# Side-chain swaps in a minibinder for a Campylobacter cache domain

The target, a cache domain-containing protein from Campylobacter hyointestinalis: MQEWLENKKTSLKFISLLVSNFDHTKEQNTIQDILIRSQQIANFSSTYVGYENNTMLSSRLFQSPKDYAPTQRPWYINTVLQNGIYITKPYLDVGLKIQVISICQSIKRENELQGVICGVISFESIKK

The starting binder, 64 residues long: SELEEEVKKTVDELMKLKFEYEDEELIKEVMKRHPELSRKTVERILKKMGFSGLGSPEEFLKML

Here is the predicted structure of the unmutated complex.
Amino acid sequence: MQEWLENKKTSLKFISLLVSNFDHTKEQNTIQDILIRSQQIANFSSTYVGYENNTMLSSRLFQSPKDYAPTQRPWYINTVLQNGIYITKPYLDVGLKIQVISICQSIKRENELQGVICGVISFESIKK
Amino acid sequence: SELEEEVKKTVDELMKLKFEYEDEELIKEVMKRHPELSRKTVERILKKMGFSGLGSPEEFLKML
């Protein structure tokens, strides 16, 4: 159990570093592809990223509402304040329609905050 | 029941506005749209709908 969670945290840190190499204003398709592949490889139920300009990307098919502002959400704010891996409170995931948690990590490029990337953990993602 | 169905419709509409709702946030938004319902009633209905993890990340992780 503890080893399993530590493996997911390590994976998320690596994914954050990988994503930080891409420009979220010009290279969203590449970032999207990374989110999809990282979900599969690291066995998250979903992966998503919110950027400082309120851009939202997710590994799942549905899109966040246009008015959705990641920078105003607890998962974003608390991750920035945590300065490390943040574990969210349980929440309703709209796409999965079940209660889940996320683990989240800031995305930094040259020590400048770009956004926050998260991996969703559910009972389904653990069984693998 | 008719009441549980109305709350279910409210949750469906809320799911169009955000892709994630923390437990307290969801309860408050449902109560806002159903001012006749007590918090306990809203919690009971949501729990019956499968949102029984109105708790902490520690409690969620223990269930794993």
């Amino acid at each position: 159990m503890q080893e399993w969670l530590e493996n997911k945290k390590t994976s998320l840190k690596f994914i954050s570093l990988l994503v930080s190499n891409f420009d979220h204003t010009k290279e969203q398709n590449t970032i999207q592809d990374i989110l999809i592949r990282s979900q599969q490889i690291a066995n998250f139920s979903s992966t998503y990223v919110g950027y400082e300009n309120n851009t939202m990307l997710s590994s799942r098919l549905f899109q966040s509402p246009k008015d959705y502002a990641p920078t105003q959400r607890p998962w974003y704010i608390n991750t920035v304040l945590q300065n490390g891996i943040y574990i969210t409170k349980p929440y309703l995931d709209v796409g999965l329609k079940i209660q889940v948690i996320s683990i989240c990590q800031s995305i930094k490029r040259e020590n400048e905050l770009q956004g926050v990337i998260c991996g969703v953990i559910s009972f389904e993602s653990i069984k693998k | 029941s008719e009441l549980e169905e109305e709350v279910k419709k409210t949750v469906d509409e809320l799911m169009k506005l955000k892709f994630e709702y923390e437990d307290e946030e969801l309860i408050k938004e449902v109560m806002k749209r159903h001012p006749e319902l007590s918090r306990k009633t809203v919690e009971r209905i949501l729990k019956k709908m499968g949102f029984s993890g109105l708790g902490s990340p520690e409690e969620f992780l223990k269930m794993l």

The site includes an aromatic patch around target Y48, F62, Y68 and W75, with positively charged R73 beside it. It continues across the strands bearing target L92, Q99 and I101 to W4 and F123.

The structures and binding outcomes described here are all computed, not measured. Each step makes one or more swaps in the template, meaning the best binder so far.

## E20Y+L61I

Binder E20 forms a salt bridge with target R73 and hydrogen bonds with Y68 and W75, while binder L61 rests on target W4 and I101. What happens with tyrosine and isoleucine in their places?

The binder is predicted to bind far worse, and no reliable pose emerges. Losing the salt bridge is a plausible cause, though L61I may contribute.

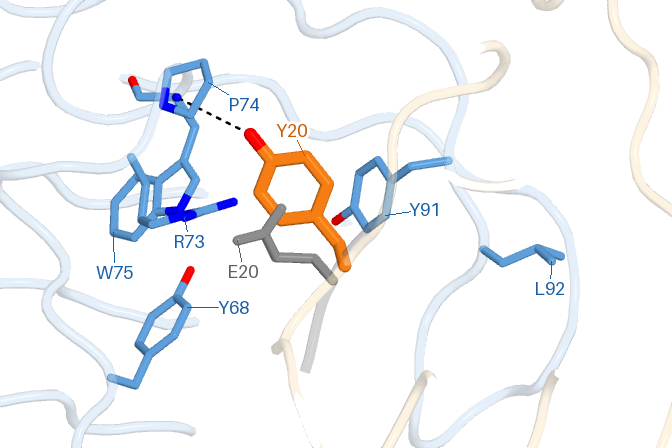
E20Y near target Y68, R73 and W75, with the old side chain gray, the new one orange and target residues blue. Each close-up shows one of several predicted models, with close polar atoms joined by dashes; the discussion ignores those that don't recur across predictions.

## F19V

Binder F19 nestles among target Y48, M56, F62 and Y68, its backbone hydrogen-bonded to target V94. Can valine do this job?

Predicted affinity is much lower, and the binder's placement becomes uncertain. Valine, short and branched next to the backbone, probably cannot reach into this hydrophobic patch.

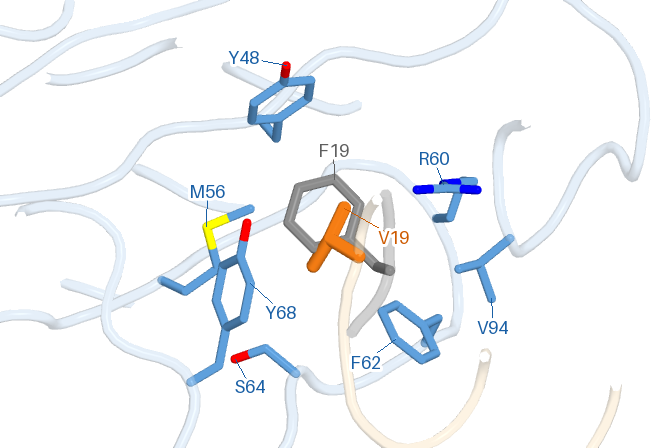
F19V among target Y48, M56, F62 and Y68.

## F60E

Binder F60 lies against target V100 and I101. How does glutamate fare there?

The modelled interface deteriorates sharply, leaving no trustworthy pose. Burying a charge against these nonpolar side chains is likely to be costly.

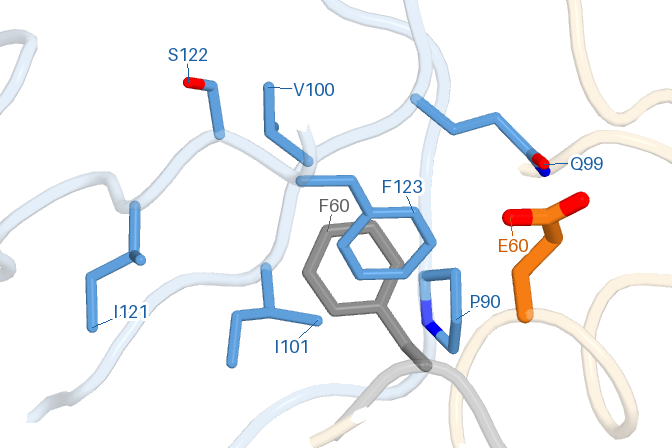
F60E beside target V100, I101 and F123.

## Y21D

Binder Y21 makes a backbone hydrogen bond with target L92. Does it matter if its side chain becomes aspartate?

Predicted affinity falls steeply, and the binder finds no dependable position. Aspartate could make the same bond, so the contacts don't explain this. The ring may help shape the binder's loop.

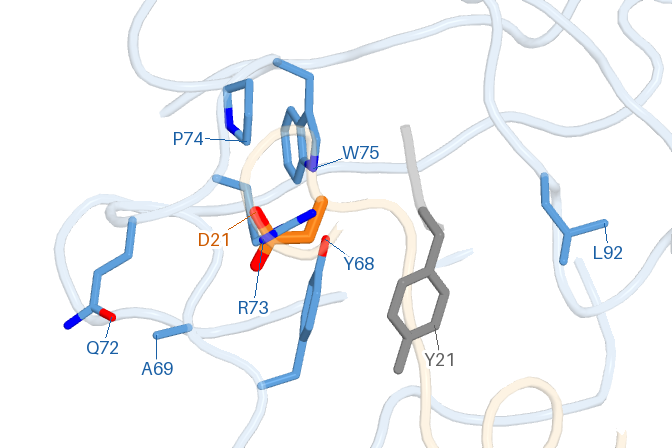
Y21D laid onto the template's pose, near target R73, W75 and L92.

## L17Y+S52I

Binder L17 only grazes target P65, and binder S52 only grazes target Q99. What do larger side chains bring?

The modelled interface improves, and both swaps enter the template. Y17 brushes target P65 and Y68, while I52 has no lasting target contact. Binder L54 gains packing on target P90, though binder E20 and E22 lose theirs on target Y68 and K89, respectively. The benefit may be indirect, and neither swap can be credited alone.

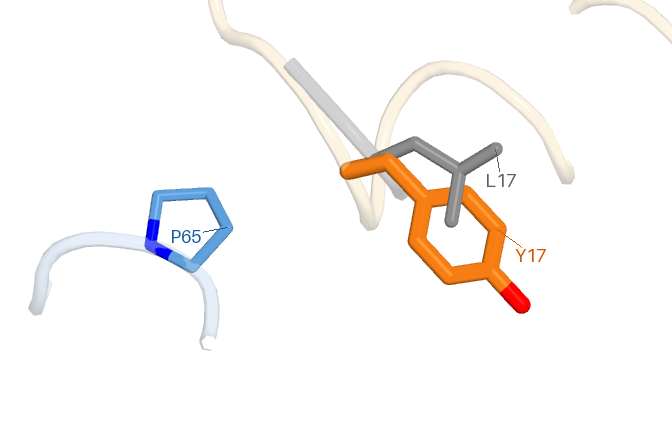
L17Y beside target P65.

## L64I

The binder's terminal L64 sits against target W4, F123 and I126. Does its isomer behave differently?

Predicted affinity is about the same, so L64 stays. Isoleucine meets the same partners, suggesting that hydrophobic bulk matters more here than exact branching.

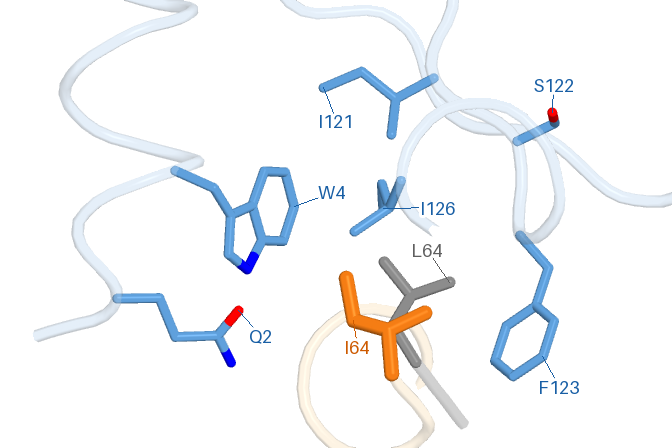
L64I with target W4, F123 and I126.

## E20L+F60V

Binder E20 pairs with target R73 and hydrogen-bonds to Y68, and binder F60 now covers target P90, Q99, V100 and I101. What if both become aliphatic?

The variant is predicted to bind much worse and has no credible pose. Leucine cannot make the polar bonds, and valine offers less surface than phenylalanine. Either could be responsible.

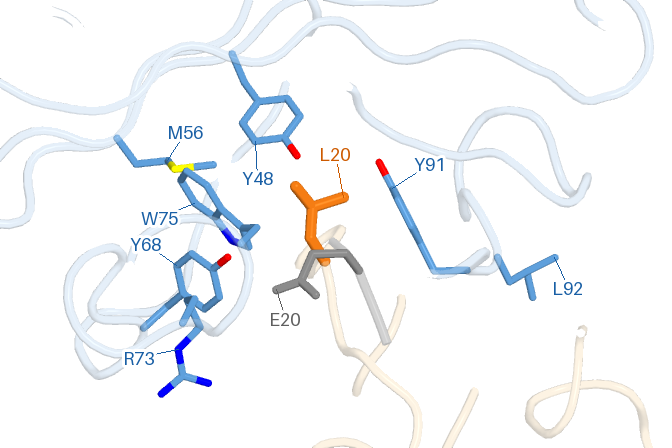
E20L near target Y68, R73, W75 and Y91.

## Y17F

Binder Y17 lightly touches target P65 and Y68. What does removing its hydroxyl do?

The modelled interface is about as good as before, and the template keeps Y17. F17 makes the same light contacts, so the hydroxyl seems dispensable, although binder F19 loses its backbone bond to target V94.

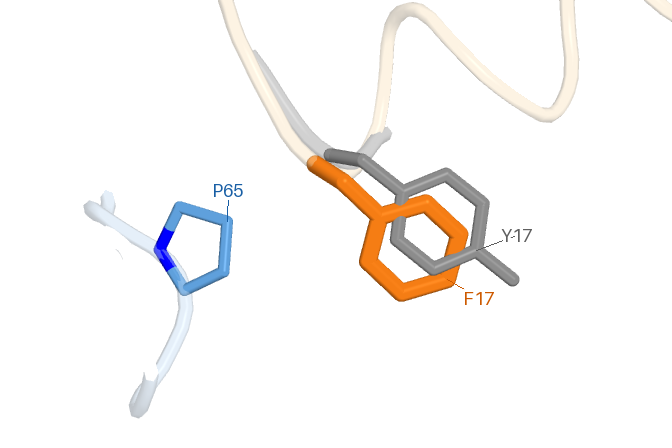
Y17F beside target P65.

## K8W+D23L

Neither binder K8 nor D23 holds a steady target contact in this template. Can hydrophobic residues replace them?

Predicted affinity drops a long way. W8 stays clear of the target and L23 skims target P90. Binder F51 gains packing on target Q99, while binder L54 loses it on P90. These shifts hardly explain so large a loss, which may arise within the binder's own fold.

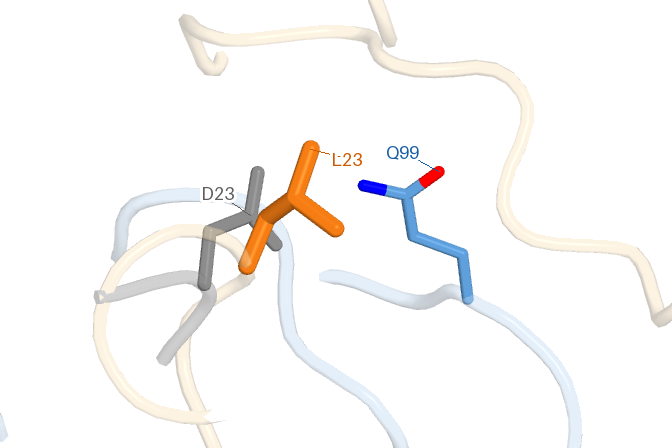
D23L near target Q99.

## G55V

Binder G55, in a loop, makes only glancing contact with target K89 and P90. What follows from giving it a side chain?

The binder is predicted to bind better, and V55 joins the template. Valine itself makes no steady target contact. Binder E22, P57 and F60 gain packing on target K89, P90 and S122, respectively, while binder F60 leaves target V100 and binder L61 leaves target W4. Valine may restrict the loop and so reposition the following helix.

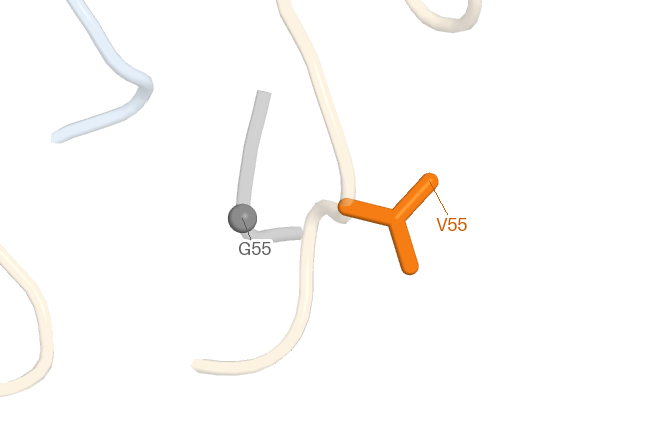
G55V, with no target residue close enough to be drawn.

## E20R+L26M

Binder E20 still pairs with target R73, and binder L26 just reaches target L92. How do a charge reversal and a methionine fare together?

The modelled interface deteriorates badly, with no reliable placement. R20 would face another arginine, making repulsion a likely cause, but L26M is not tested separately.

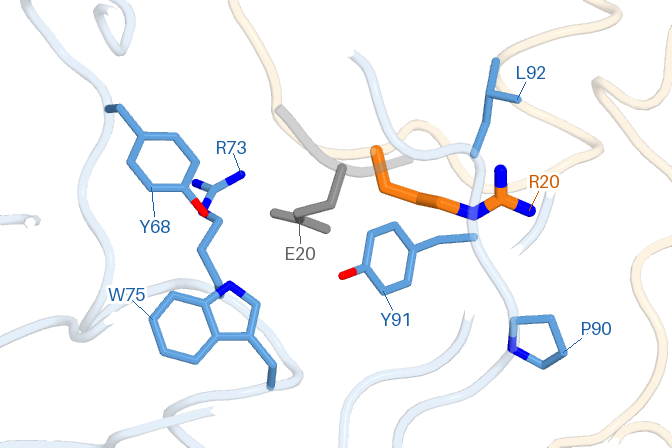
E20R near target Y68, R73 and W75.

## E25Q

Binder E25 also forms a salt bridge with target R73. Can neutral glutamine stand in?

Predicted affinity is far lower, and the pose becomes uncertain. Glutamine nearly matches glutamate in shape, so the negative charge appears to be what counts.

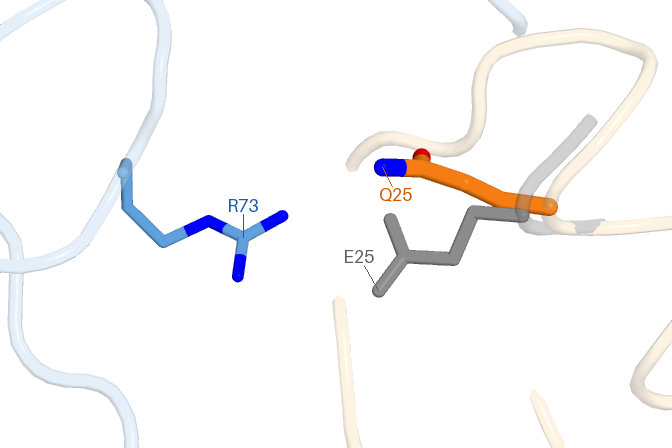
E25Q beside target R73.

## E25Y+P57H

Binder E25 pairs with target R73, while binder P57 rests on target I87 and P90. What about aromatic rings at both?

This version is predicted to bind far worse, and no dependable complex forms in the model. As with E25Q, the lost salt bridge could suffice, leaving histidine's effect unknown.

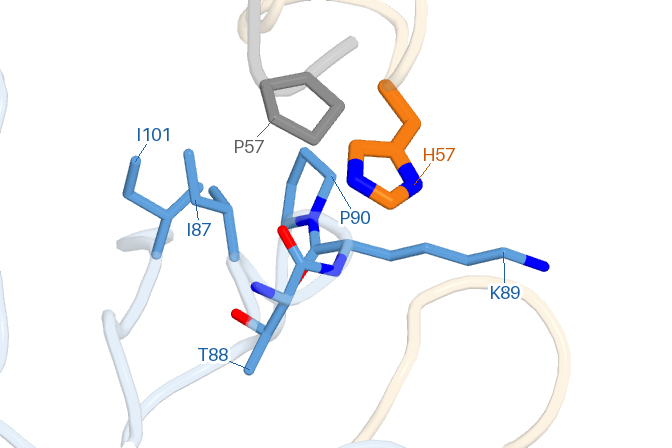
P57H laid onto the template's pose, near target I87, T88 and P90.

## F51T

Binder F51 leans on target L92. Is a small polar residue enough?

The modelled interface deteriorates, so F51 remains. T51 still contacts target L92, but binder M15 loses its packing on target K97. The larger ring probably covers the leucine better and supports nearby binder residues.

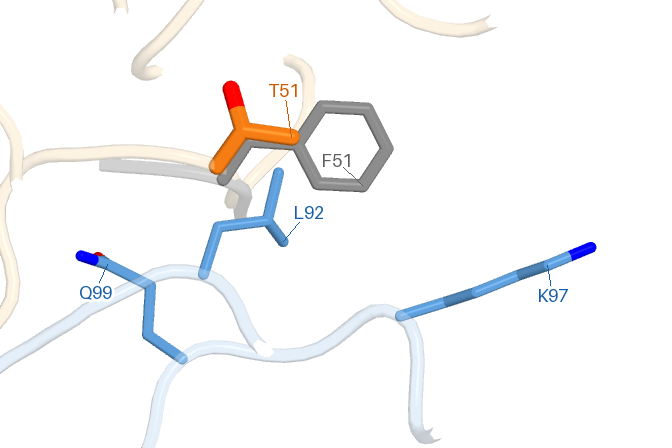
F51T with target L92, K97 and Q99.

## F60L

Binder F60 now contacts target I101, I121, S122 and F123. How does leucine compare?

Predicted affinity is essentially unchanged, and F60 stays. L60 keeps only target F123, while binder M15 and L61 lose target K97 and I101, respectively. A fairly large nonpolar side chain seems sufficient despite the reduced packing.

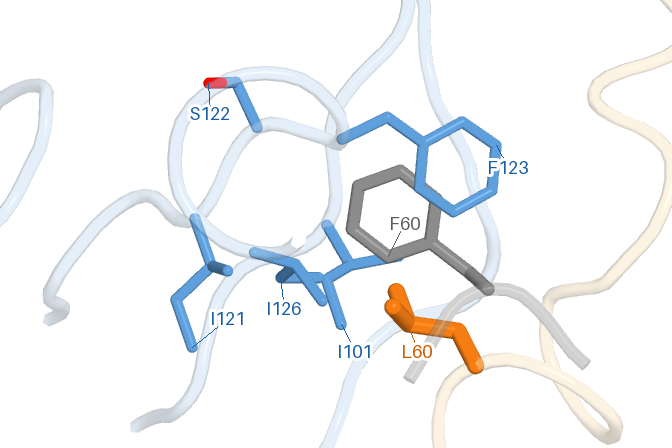
F60L near target I101, I121, S122 and F123.

## F60M

What if binder F60, in that same spot between target I101 and F123, becomes flexible methionine?

The variant is predicted to bind about equally well and is not adopted. M60 settles on target I101, and binder M15 and L61 lose the same contacts as with leucine. Hydrophobic bulk apparently matters more than aromaticity.

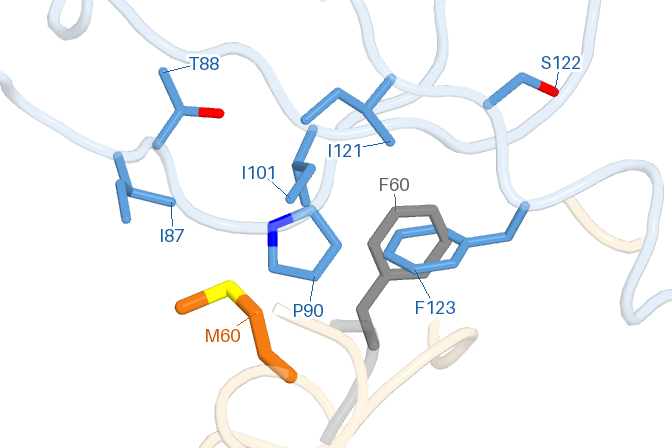
F60M near target P90, I101 and F123.

## Y17E

Binder Y17 skims target P65 and Y68. What does a negative charge do here?

The modelled interface holds level, and the template is unchanged. E17 skims the same residues. Binder L54 gains target V100, and binder P57 loses target I87. This peripheral position seems to accept very different chemistries.

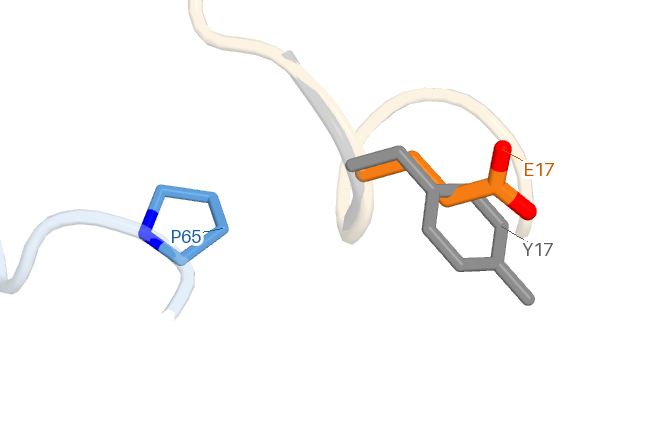
Y17E beside target P65.

## F19L

Binder F19 fills the patch formed by target Y48, M56, F62, Y68 and W75. Can leucine occupy it?

Predicted affinity stays about the same, and F19 is retained. L19 trades target Y48 and W75 for S64 and P65, keeping the other partners and the backbone bond to V94. Binder K18 and L64 lose packing on target Y68 and M1, respectively. Leucine's extra reach probably explains why it is tolerated where valine is not.

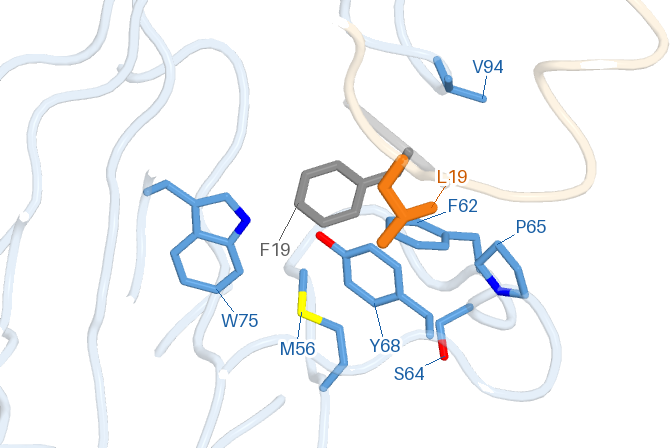
F19L among target M56, F62, P65 and Y68.

## P57A

Binder P57, in the C-terminal helix, presses against target I87 and P90. What changes with alanine?

The modelled interface improves greatly, and A57 enters the template. Alanine only brushes target I87, T88 and P90, but binder F60 regains packing on target P90, Q99 and V100. Binder L54 gives up its contacts with target P90 and Q99, including a backbone hydrogen bond. Removing the rigid proline ring may let the helix settle more favorably.

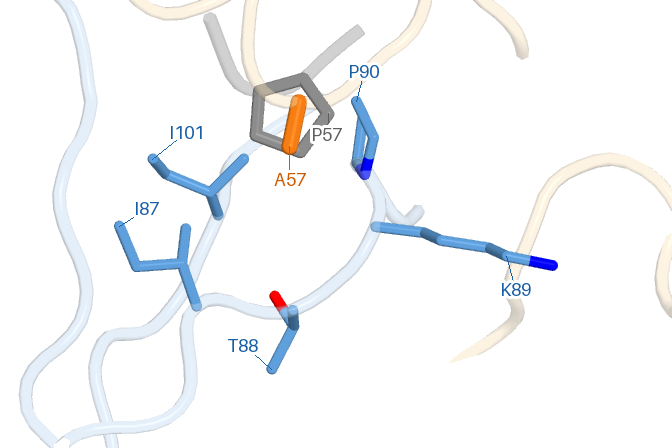
P57A beside target I87, T88 and P90.

## The resulting binder

The best design carries L17Y+S52I+G55V+P57A and is predicted to bind far better than the start, with a confidently modelled interface.

Its sequence: SELEEEVKKTVDELMKYKFEYEDEELIKEVMKRHPELSRKTVERILKKMGFIGLVSAEEFLKML

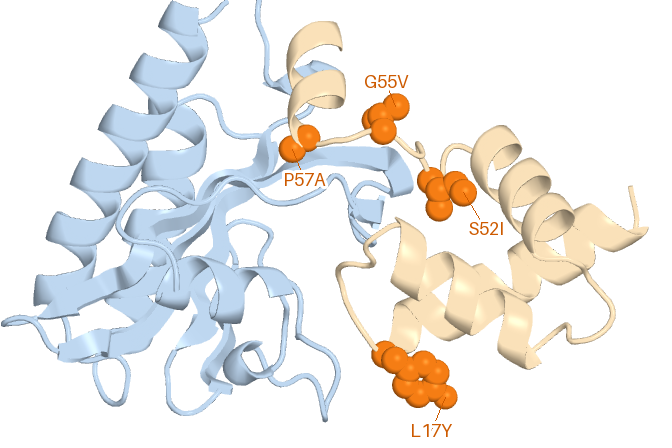
The whole final complex, with the target pale blue, the binder pale orange and side chains that differ from the start as orange spheres.

## What does this target want from a binder?

The predictions favor a loop that places phenylalanine or leucine at binder position 19 in the aromatic patch and makes backbone hydrogen bonds to target L92 and V94. They favor keeping binder Y21, and glutamates facing target R73. The evidence is direct for binder E25, whereas E20 is only ever changed alongside another residue.

Across the rest of the site, the models prefer binder F51 on target L92, phenylalanine, leucine or methionine at binder position 60, and leucine or isoleucine at 64. Binder position 17 is permissive. Valine at 55 and alanine at 57 are favored despite little direct contact, probably because they help seat the C-terminal helix.

The predictions argue against removing the charges that meet target R73, against valine at binder position 19 or threonine at 51, against acidic residues at 21 or 60, and against the pair K8W+D23L.